Target, an ester cyclase from Archangiaceae: MSLENHKKLVRRYFEEVIDGRADVLDELFTPGCVIHRLELPEPIQGLEQMRMFLEMSRYSIQQTRTTLHRLVAEGDTVAAHLTHHVTFAGMISTPFGAKDVAGQSVQWSAMVFFRIADGKIAEEWVNRDELGILAQVGLVQRP

Starting design, a 63-residue minibinder: MRVHPGERVAFHPISIDGKLFFVLIVEDLDTGETTGEVIDADDPSREPAEELDEEELRELLAQ

Backbone model:
Amino acid sequence: MSLENHKKLVRRYFEEVIDGRADVLDELFTPGCVIHRLELPEPIQGLEQMRMFLEMSRYSIQQTRTTLHRLVAEGDTVAAHLTHHVTFAGMISTPFGAKDVAGQSVQWSAMVFFRIADGKIAEEWVNRDELGILAQVGLVQRP
Amino acid sequence: MRVHPGERVAFHPISIDGKLFFVLIVEDLDTGETTGEVIDADDPSREPAEELDEEELRELLAQ
């Protein structure tokens, strides 16, 4: 429909789903949605895999607050620049192994592209500041 | 989803034969032993398809 409606859909995703309200996923995503993340060796395919991924993430994440800096929409694409503010609940899995980060608060920026189809998110590509996460939890040294 | 007082938990996405799985990494805080539960991303029951001892978990994650 309109590009402003596409932006509203993406804003609702960050405000409702990322902040822990996964029960609205079927209102926001197409049933056959595909989610690409750097930490996923295979993309998430469909709402049930997405729901499981979000539920599993709660083992590591106590709370997420997201600040949207910019949304740009053109055609069927929405691009987002944001910062996640996260408090960890336990261990995280990293390329250097599992690390206990319970109680730590960190933040990282991400750039995300969305493809919209039929008024819903059909595809998502996430690129996040992985180096920043690793540095804040003490696993790497910044140059 | 809850972190139990005697355990620490992380999850790790993996690919097995081109298919998405999640490994729950569980550390027993009393013994320091680490075990794994392999969960099929397509199985809504979330029952482990396989349970791994510490050596098996290490071998899986090293791939």

All structures, and all verdicts on whether a change strengthens, weakens or maintains binding, are computed rather than measured.

## Mutant 1: positions 11 and 46

Replacing the binder's phenylalanine 11 with histidine and arginine 46 with serine decreases predicted affinity. Phe11, on the first strand, lies against the target's helical residues Phe53, Met56 and Ser57, and the more polar histidine loses Phe53. Arg46, in a loop, rests on the target's Met52 and forms a salt bridge with its Glu55, whereas the short serine makes no lasting contact. Either loss could be responsible, and the starting design remains the incumbent, the best so far.

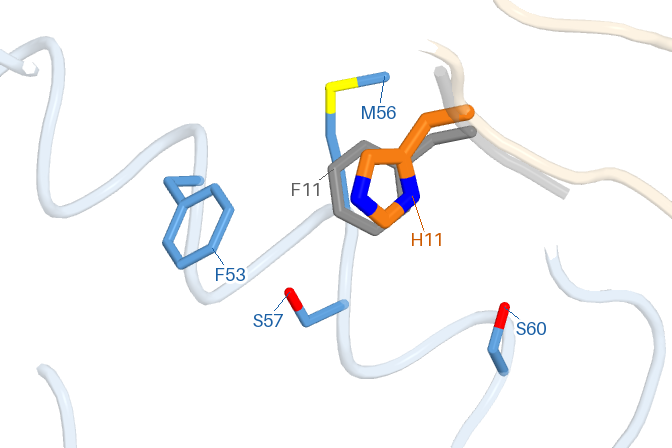
Phenylalanine 11 to histidine near the target's Phe53, Met56, Ser57 and Ser60, with the old side chain gray, the new one orange and target residues blue. The close-ups each come from a single predicted structure, whose polar contacts are dashed; the description keeps to bonds found in a majority of the models.

## Mutant 2: positions 24 and 41

Changing leucine 24 to isoleucine and alanine 41 to valine leaves predicted affinity about level. On the binder's second strand, isoleucine meets the target's Met56 and Tyr59 just as leucine does. Valine, in a loop, keeps alanine's contact with the target's Gln49 and also reaches Met52, to no evident benefit. Neither replacement is kept.

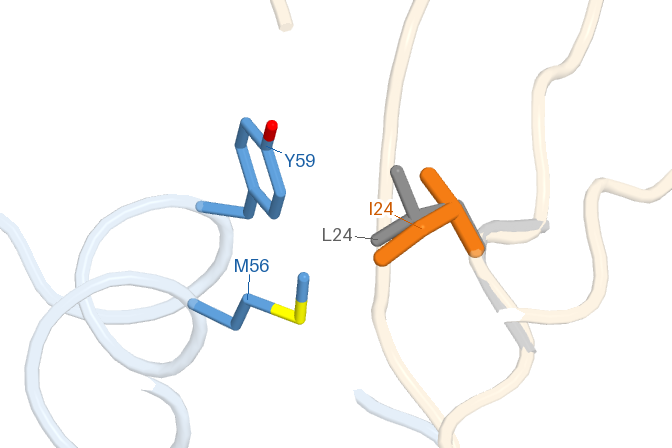
Leucine 24 to isoleucine beside the target's Met56 and Tyr59.

## Mutant 3: position 1

With methionine 1 changed to phenylalanine, the binder is predicted to bind about as tightly as the incumbent. The terminal methionine touches the target's Tyr59, and the ring touches both Tyr59 and Met56. The binder's Leu24 loses those same partners, so one hydrophobic contact may simply displace another. Methionine stays.

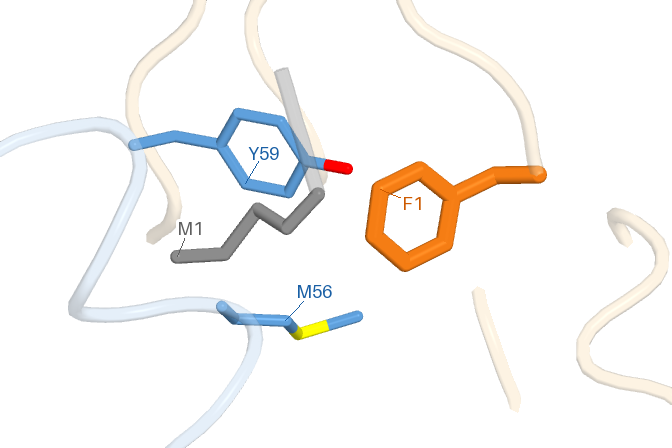
Methionine 1 to phenylalanine near the target's Met56 and Tyr59, with the old binder overlaid on the new pose.

## Mutant 4: positions 1 and 2

Methionine 1 to valine, together with arginine 2 to alanine, makes no real difference by the score. Valine exchanges methionine's packing against the target's Tyr59 for a hydrogen bond from its backbone, while residue 2 only grazes that tyrosine in either form. The binder's tip seems tolerant, and the incumbent stands.

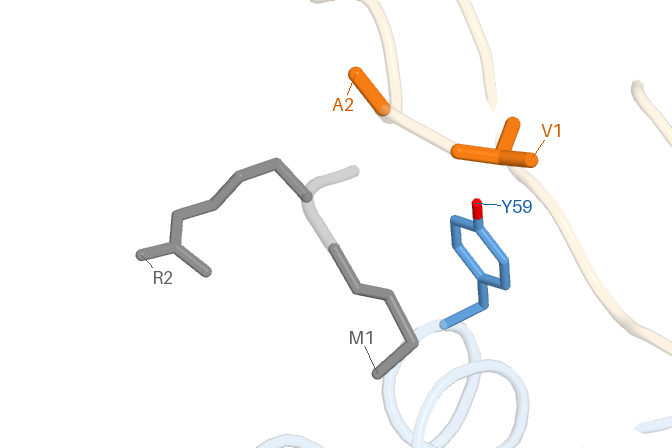
Methionine 1 to valine and arginine 2 to alanine by the target's Tyr59, with the old binder overlaid on the new pose.

## Mutant 5: position 42

The mutant carrying aspartate 42 to phenylalanine is predicted to bind more weakly. This loop aspartate hydrogen-bonds to the target's Gln49, whereas a phenyl ring can only lean on it. The binder's Phe11 also slips from the target's Phe53 and Ser57, and Leu20 leaves the target's Ile44. New contacts with the target's Tyr59 and Leu40 apparently fail to compensate, so aspartate is retained.

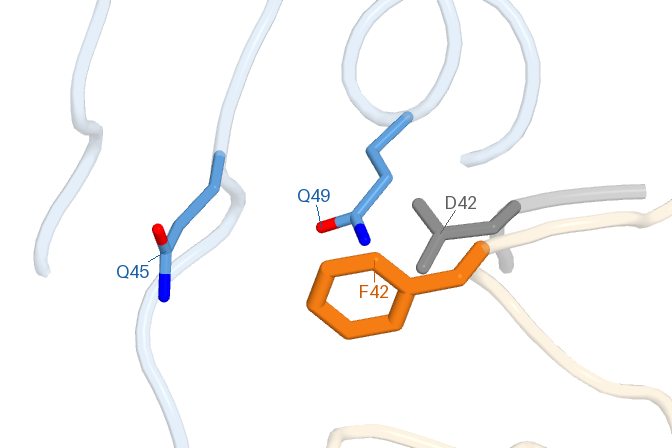
Aspartate 42 to phenylalanine with the target's Gln45 and Gln49.

## Mutant 6: positions 39 and 46

Changing both isoleucine 39 and arginine 46 to tyrosine increases predicted affinity. On the binder's third strand, Tyr39 takes over isoleucine's contact with the target's Met56. Tyr46 gives up the salt bridge but lies against the target's Met52 and Glu55, hydrogen-bonding to Glu55 and to the Met52 backbone. Tyrosine's broad ring and polar tip plausibly suit this mixed stretch of helix.

Elsewhere, the backbone of the binder's Val9 bonds to that of the target's Met91, and the Arg2 backbone to the target's Tyr59. Neither tyrosine can be credited alone, and both enter the new incumbent.

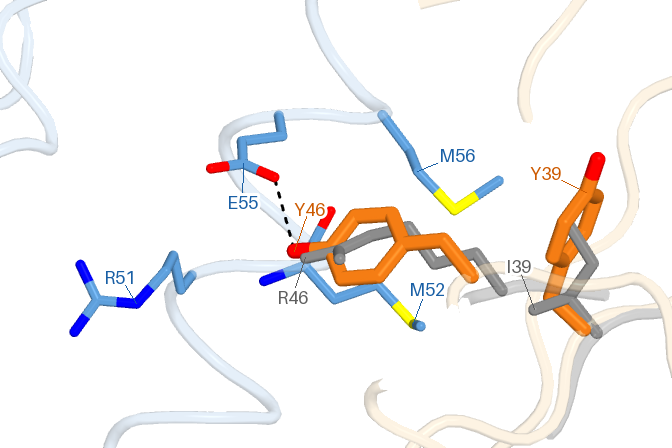
Arginine 46 to tyrosine and isoleucine 39 to tyrosine against the target's Arg51, Met52, Glu55 and Met56.

## Mutant 7: position 41

Alanine 41 to serine has little effect on predicted affinity. Serine still touches the target's Gln49 and adds a hydrogen bond to it. Such a bond may gain little because both partners could otherwise bond to water. Alanine stays.

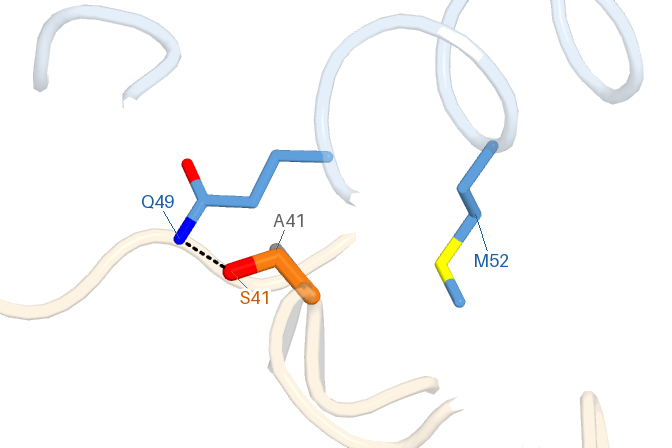
Alanine 41 to serine near the target's Gln49 and Met52.

## Mutant 8: position 20

Replacing leucine 20 with methionine produces a tie by the score. From the binder's second strand, leucine meets Glu42 and Ile44 in a target loop. The more flexible methionine keeps Glu42 and swaps Ile44 for Leu40 and Pro41. This looks like an even trade, and it is not adopted.

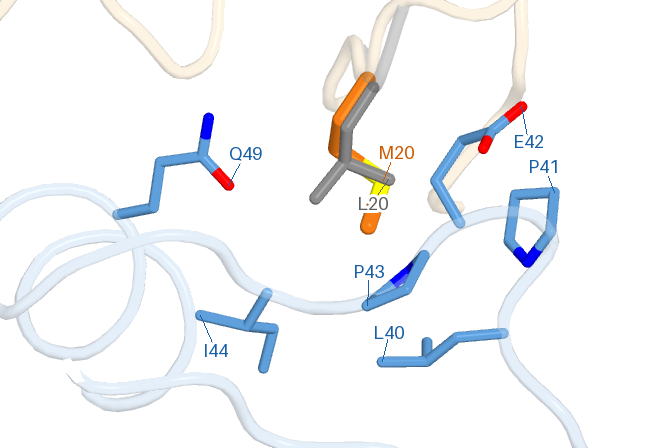
Leucine 20 to methionine with the target's Leu40 through Ile44 and Gln49.

## Mutant 9: positions 12 and 46

Predicted affinity holds steady when histidine 12 becomes glutamine and tyrosine 46 becomes methionine. On the first strand, glutamine reproduces histidine's contact and hydrogen bond with the target's Ser93. Methionine forfeits the tyrosine's hydrogen bonds but nestles against the target's Met52 and Met56, suggesting that hydrophobic contact can substitute for them. The incumbent is unchanged.

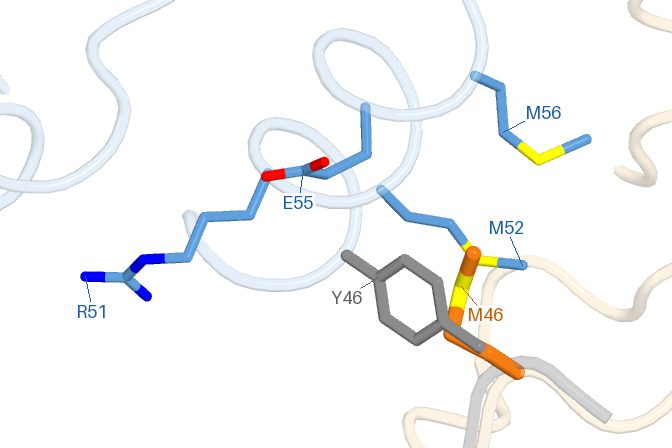
Tyrosine 46 to methionine near the target's Arg51, Met52, Glu55 and Met56.

## Mutant 10: position 25

The isoleucine 25 to valine mutant is predicted to bind much like the incumbent. Ile25, on the second strand, only brushes the target's Met91 and Ser93, and valine brushes Met91 alone. There is probably little to lose by shortening it, and isoleucine remains.

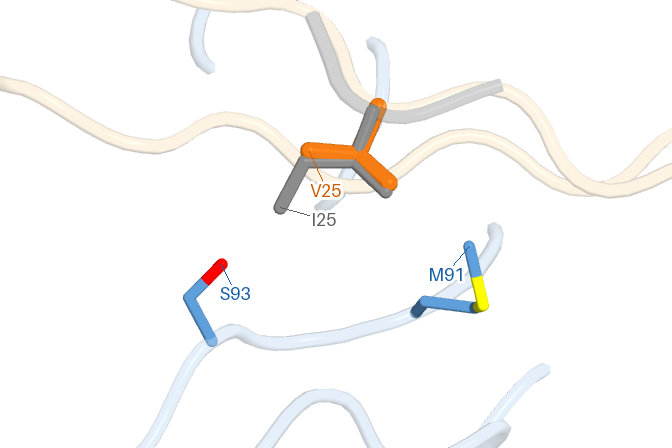
Isoleucine 25 to valine near the target's Met91 and Ser93.

## Mutant 11: position 25

Isoleucine 25 to serine leaves the design neither superior nor inferior by the score. Serine has no persistent contact with the target, which supports the inference that the isoleucine's light touch contributes little. The replacement is not carried forward.

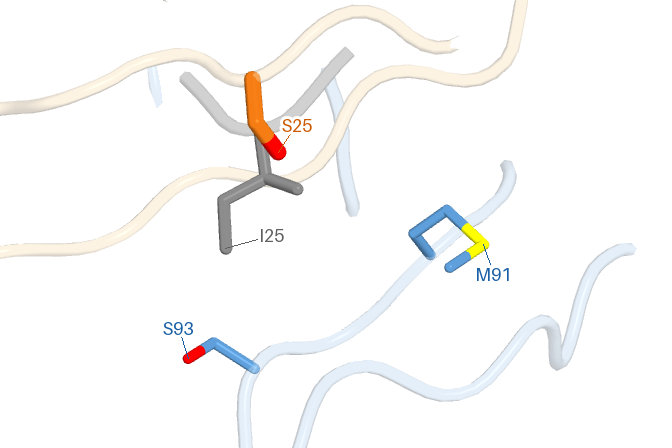
Isoleucine 25 to serine near the target's Met91 and Ser93.

## Mutant 12: positions 11 and 20

Combining phenylalanine 11 to tyrosine with leucine 20 to methionine lowers predicted affinity. Tyr11 retains the target's Phe53, Met56 and Ser57, and Met20 shifts as in mutant 8, but the binder's Val9 loses its backbone bond to the target's Met91. Since Met20 alone is neutral, tyrosine is the likelier cause, perhaps because its hydroxyl adds bulk and polarity at a largely hydrophobic site. Both are discarded.

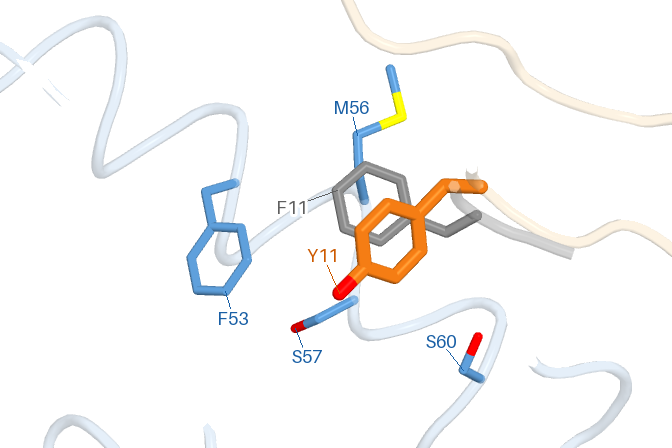
Phenylalanine 11 to tyrosine with the target's Phe53, Met56, Ser57 and Ser60.

## Mutant 13: positions 15 and 25

With serine 15 changed to aspartate and isoleucine 25 to phenylalanine, the binder is predicted to bind far more weakly. Ser15, on the first strand, touches the target's Pro41 and Glu42 and hydrogen-bonds to the glutamate. Aspartate loses that bond and sets one negative charge beside another, while Phe25 merely skims the target's Met91 and Ala98. Repulsion is the readiest explanation, though the ring may share the blame. Neither is kept.

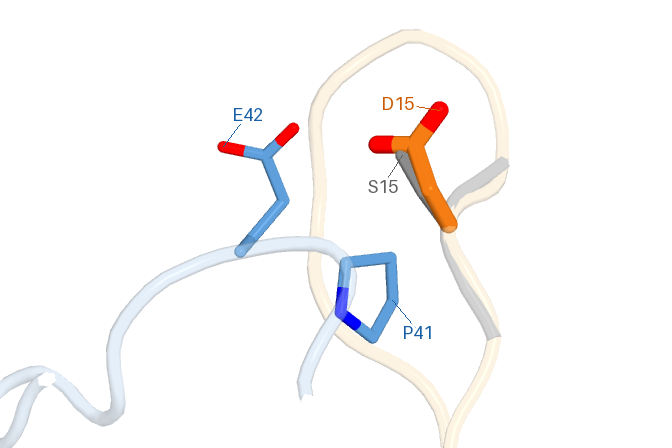
Serine 15 to aspartate beside the target's Pro41 and Glu42.

## Mutant 14: position 14

Trimming isoleucine 14 to valine leaves predicted affinity essentially unchanged. Either side chain at this first-strand position makes only glancing contact with the target's Pro41, so the missing carbon probably matters little. Isoleucine stays.

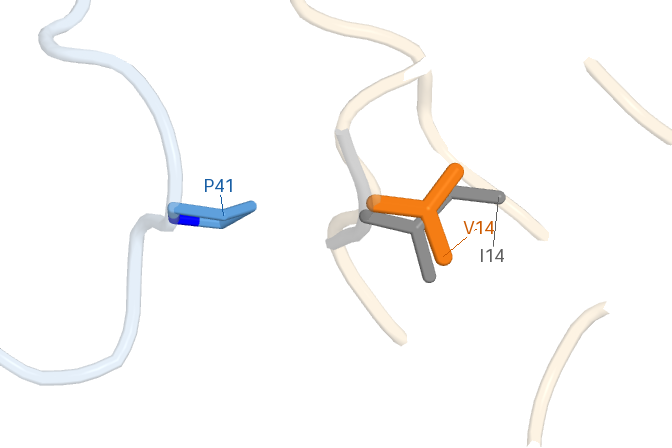
Isoleucine 14 to valine near the target's Pro41.

## Mutant 15: positions 9 and 41

Valine 9 to glutamate, paired with alanine 41 to glutamine, is far inferior by the score. Glu9 still meets the target's Tyr59, but the backbone bond to its Met91 disappears. Gln41 reaches the target's Met52 as well as Gln49, while the binder's Phe11 loses the target's Phe53 and Ser57. A charge against an aromatic ring, or a long side chain where small ones fit, could each unsettle the pose. The incumbent stands.

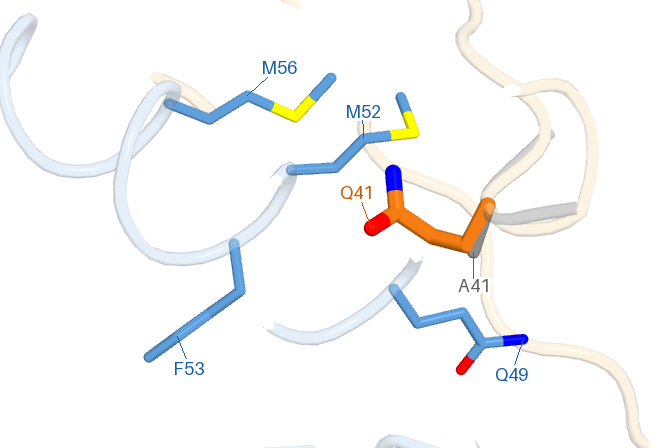
Alanine 41 to glutamine with the target's Gln49, Met52, Phe53 and Met56.

## Mutant 16: position 22

Changing phenylalanine 22 to isoleucine roughly preserves predicted affinity. From the second strand, the ring covers the target's Met52, Phe53 and Met56, and isoleucine keeps the methionines while losing Phe53. A smaller hydrophobic side chain seems sufficient, but with no gain, phenylalanine remains.

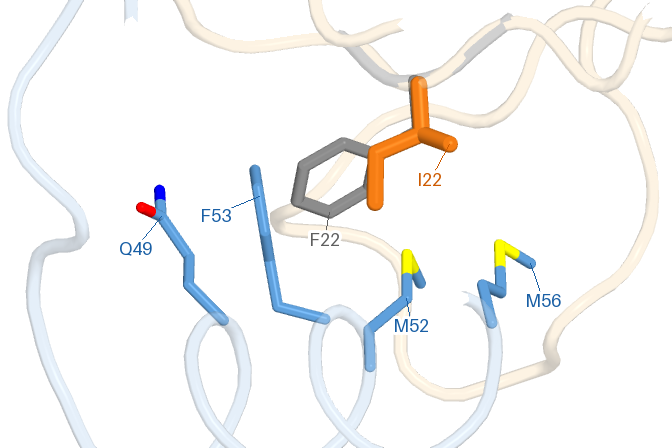
Phenylalanine 22 to isoleucine with the target's Gln49, Met52, Phe53 and Met56.

## Mutant 17: position 11

The phenylalanine 11 to leucine mutant is predicted to bind more tightly. Leucine meets the same target residues, Phe53, Met56 and Ser57, so its own contacts do not explain the gain. Nearby, the binder's Arg8 picks up the target's Gly90 and Ala102, and Ala10 picks up the target's Ser93, although the binder's tip loses some contact with the target's Tyr59. The smaller side chain may let the first strand settle more snugly. This mutant becomes the incumbent.

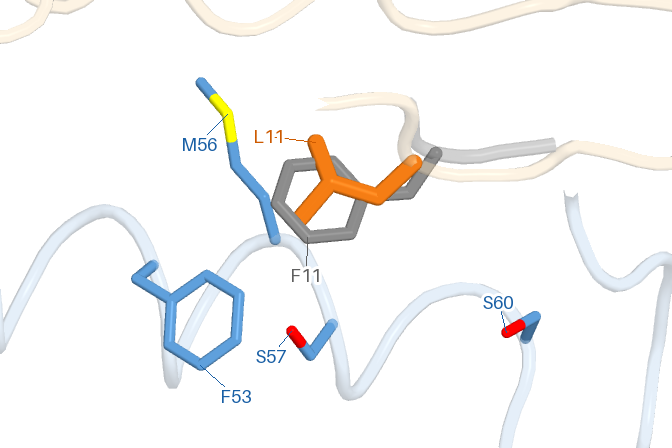
Phenylalanine 11 to leucine with the target's Phe53, Met56, Ser57 and Ser60.

## Mutant 18: positions 18 and 24

Predicted affinity decreases on changing glycine 18 to phenylalanine and leucine 24 to aspartate. Residue 18, in a loop, hardly reaches the target's Glu42 either way. Asp24 abandons leucine's contact with the target's Tyr59, and the binder's Val9 loses both Tyr59 and its backbone bond to the target's Met91. A carboxylate probably suits this hydrophobic patch poorly, though removing glycine could also strain the loop. Neither replacement is adopted.

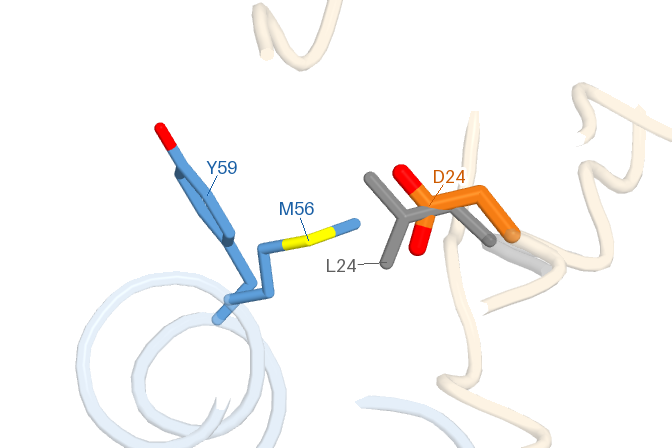
Leucine 24 to aspartate near the target's Met56 and Tyr59.

## Mutant 19: positions 8 and 11

Arginine 8 to asparagine, with leucine 11 to isoleucine, is inferior by the score. On the first strand, asparagine keeps the target's Gly90 and Met91 and bonds to the Met91 backbone, but loses Ala102 and the salt bridge to Asp100. Isoleucine, which branches closer to the backbone than leucine, loses the target's Phe53. Either change could account for the decline, and the incumbent remains.

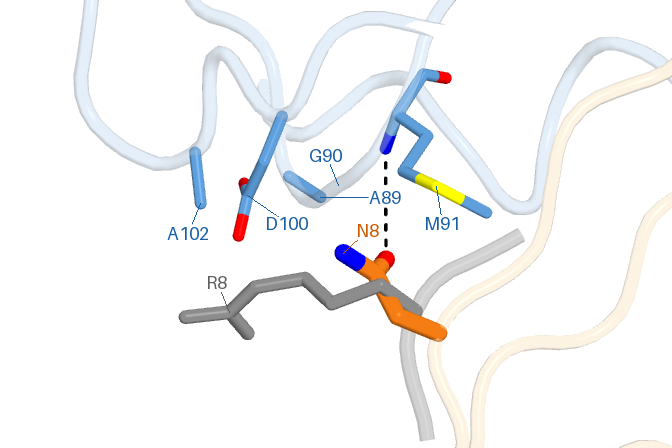
Arginine 8 to asparagine with the target's Ala89, Gly90, Met91, Asp100 and Ala102.

## The final design and what the target wants

Mutant 17 is the best overall and far superior to the start by the score. It carries phenylalanine 11 to leucine, isoleucine 39 to tyrosine and arginine 46 to tyrosine.

Final sequence: MRVHPGERVALHPISIDGKLFFVLIVEDLDTGETTGEVYDADDPSYEPAEELDEEELRELLAQ

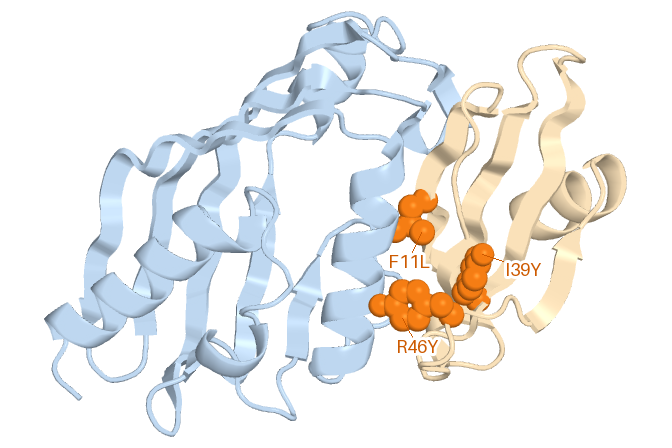
The final complex, with the target pale blue, the binder pale orange and side chains that differ from the start as orange spheres.

The predictions favor hydrophobic side chains over the target's Met52, Phe53, Met56 and Tyr59, supplied by binder positions 9, 11, 22, 24, 39 and 46. Position 11 appears the most particular. Leucine does best, while mutants containing histidine, tyrosine or isoleucine there, each with another replacement, fall behind. Positions 22 and 24 accept isoleucine. Tyrosines at 39 and 46 are favored as a pair, and methionine appears workable at 46.

Around this patch, the favored design keeps the binder's Arg8 paired with the target's Asp100, the Val9 backbone with the target's Met91, and hydrogen-bonding side chains at 12, 15 and 42 facing the target's Ser93, Glu42 and Gln49, respectively. Position 41 tolerates small residues, and the binder's tip and positions 14, 20 and 25 allow modest changes.

The predictions disfavor phenylalanine in place of the binder's Asp42. They also caution against acidic residues at 9, 15 or 24 and against shortening Arg8, although that evidence comes from paired replacements. Extra contacts alone do not reliably raise predicted affinity.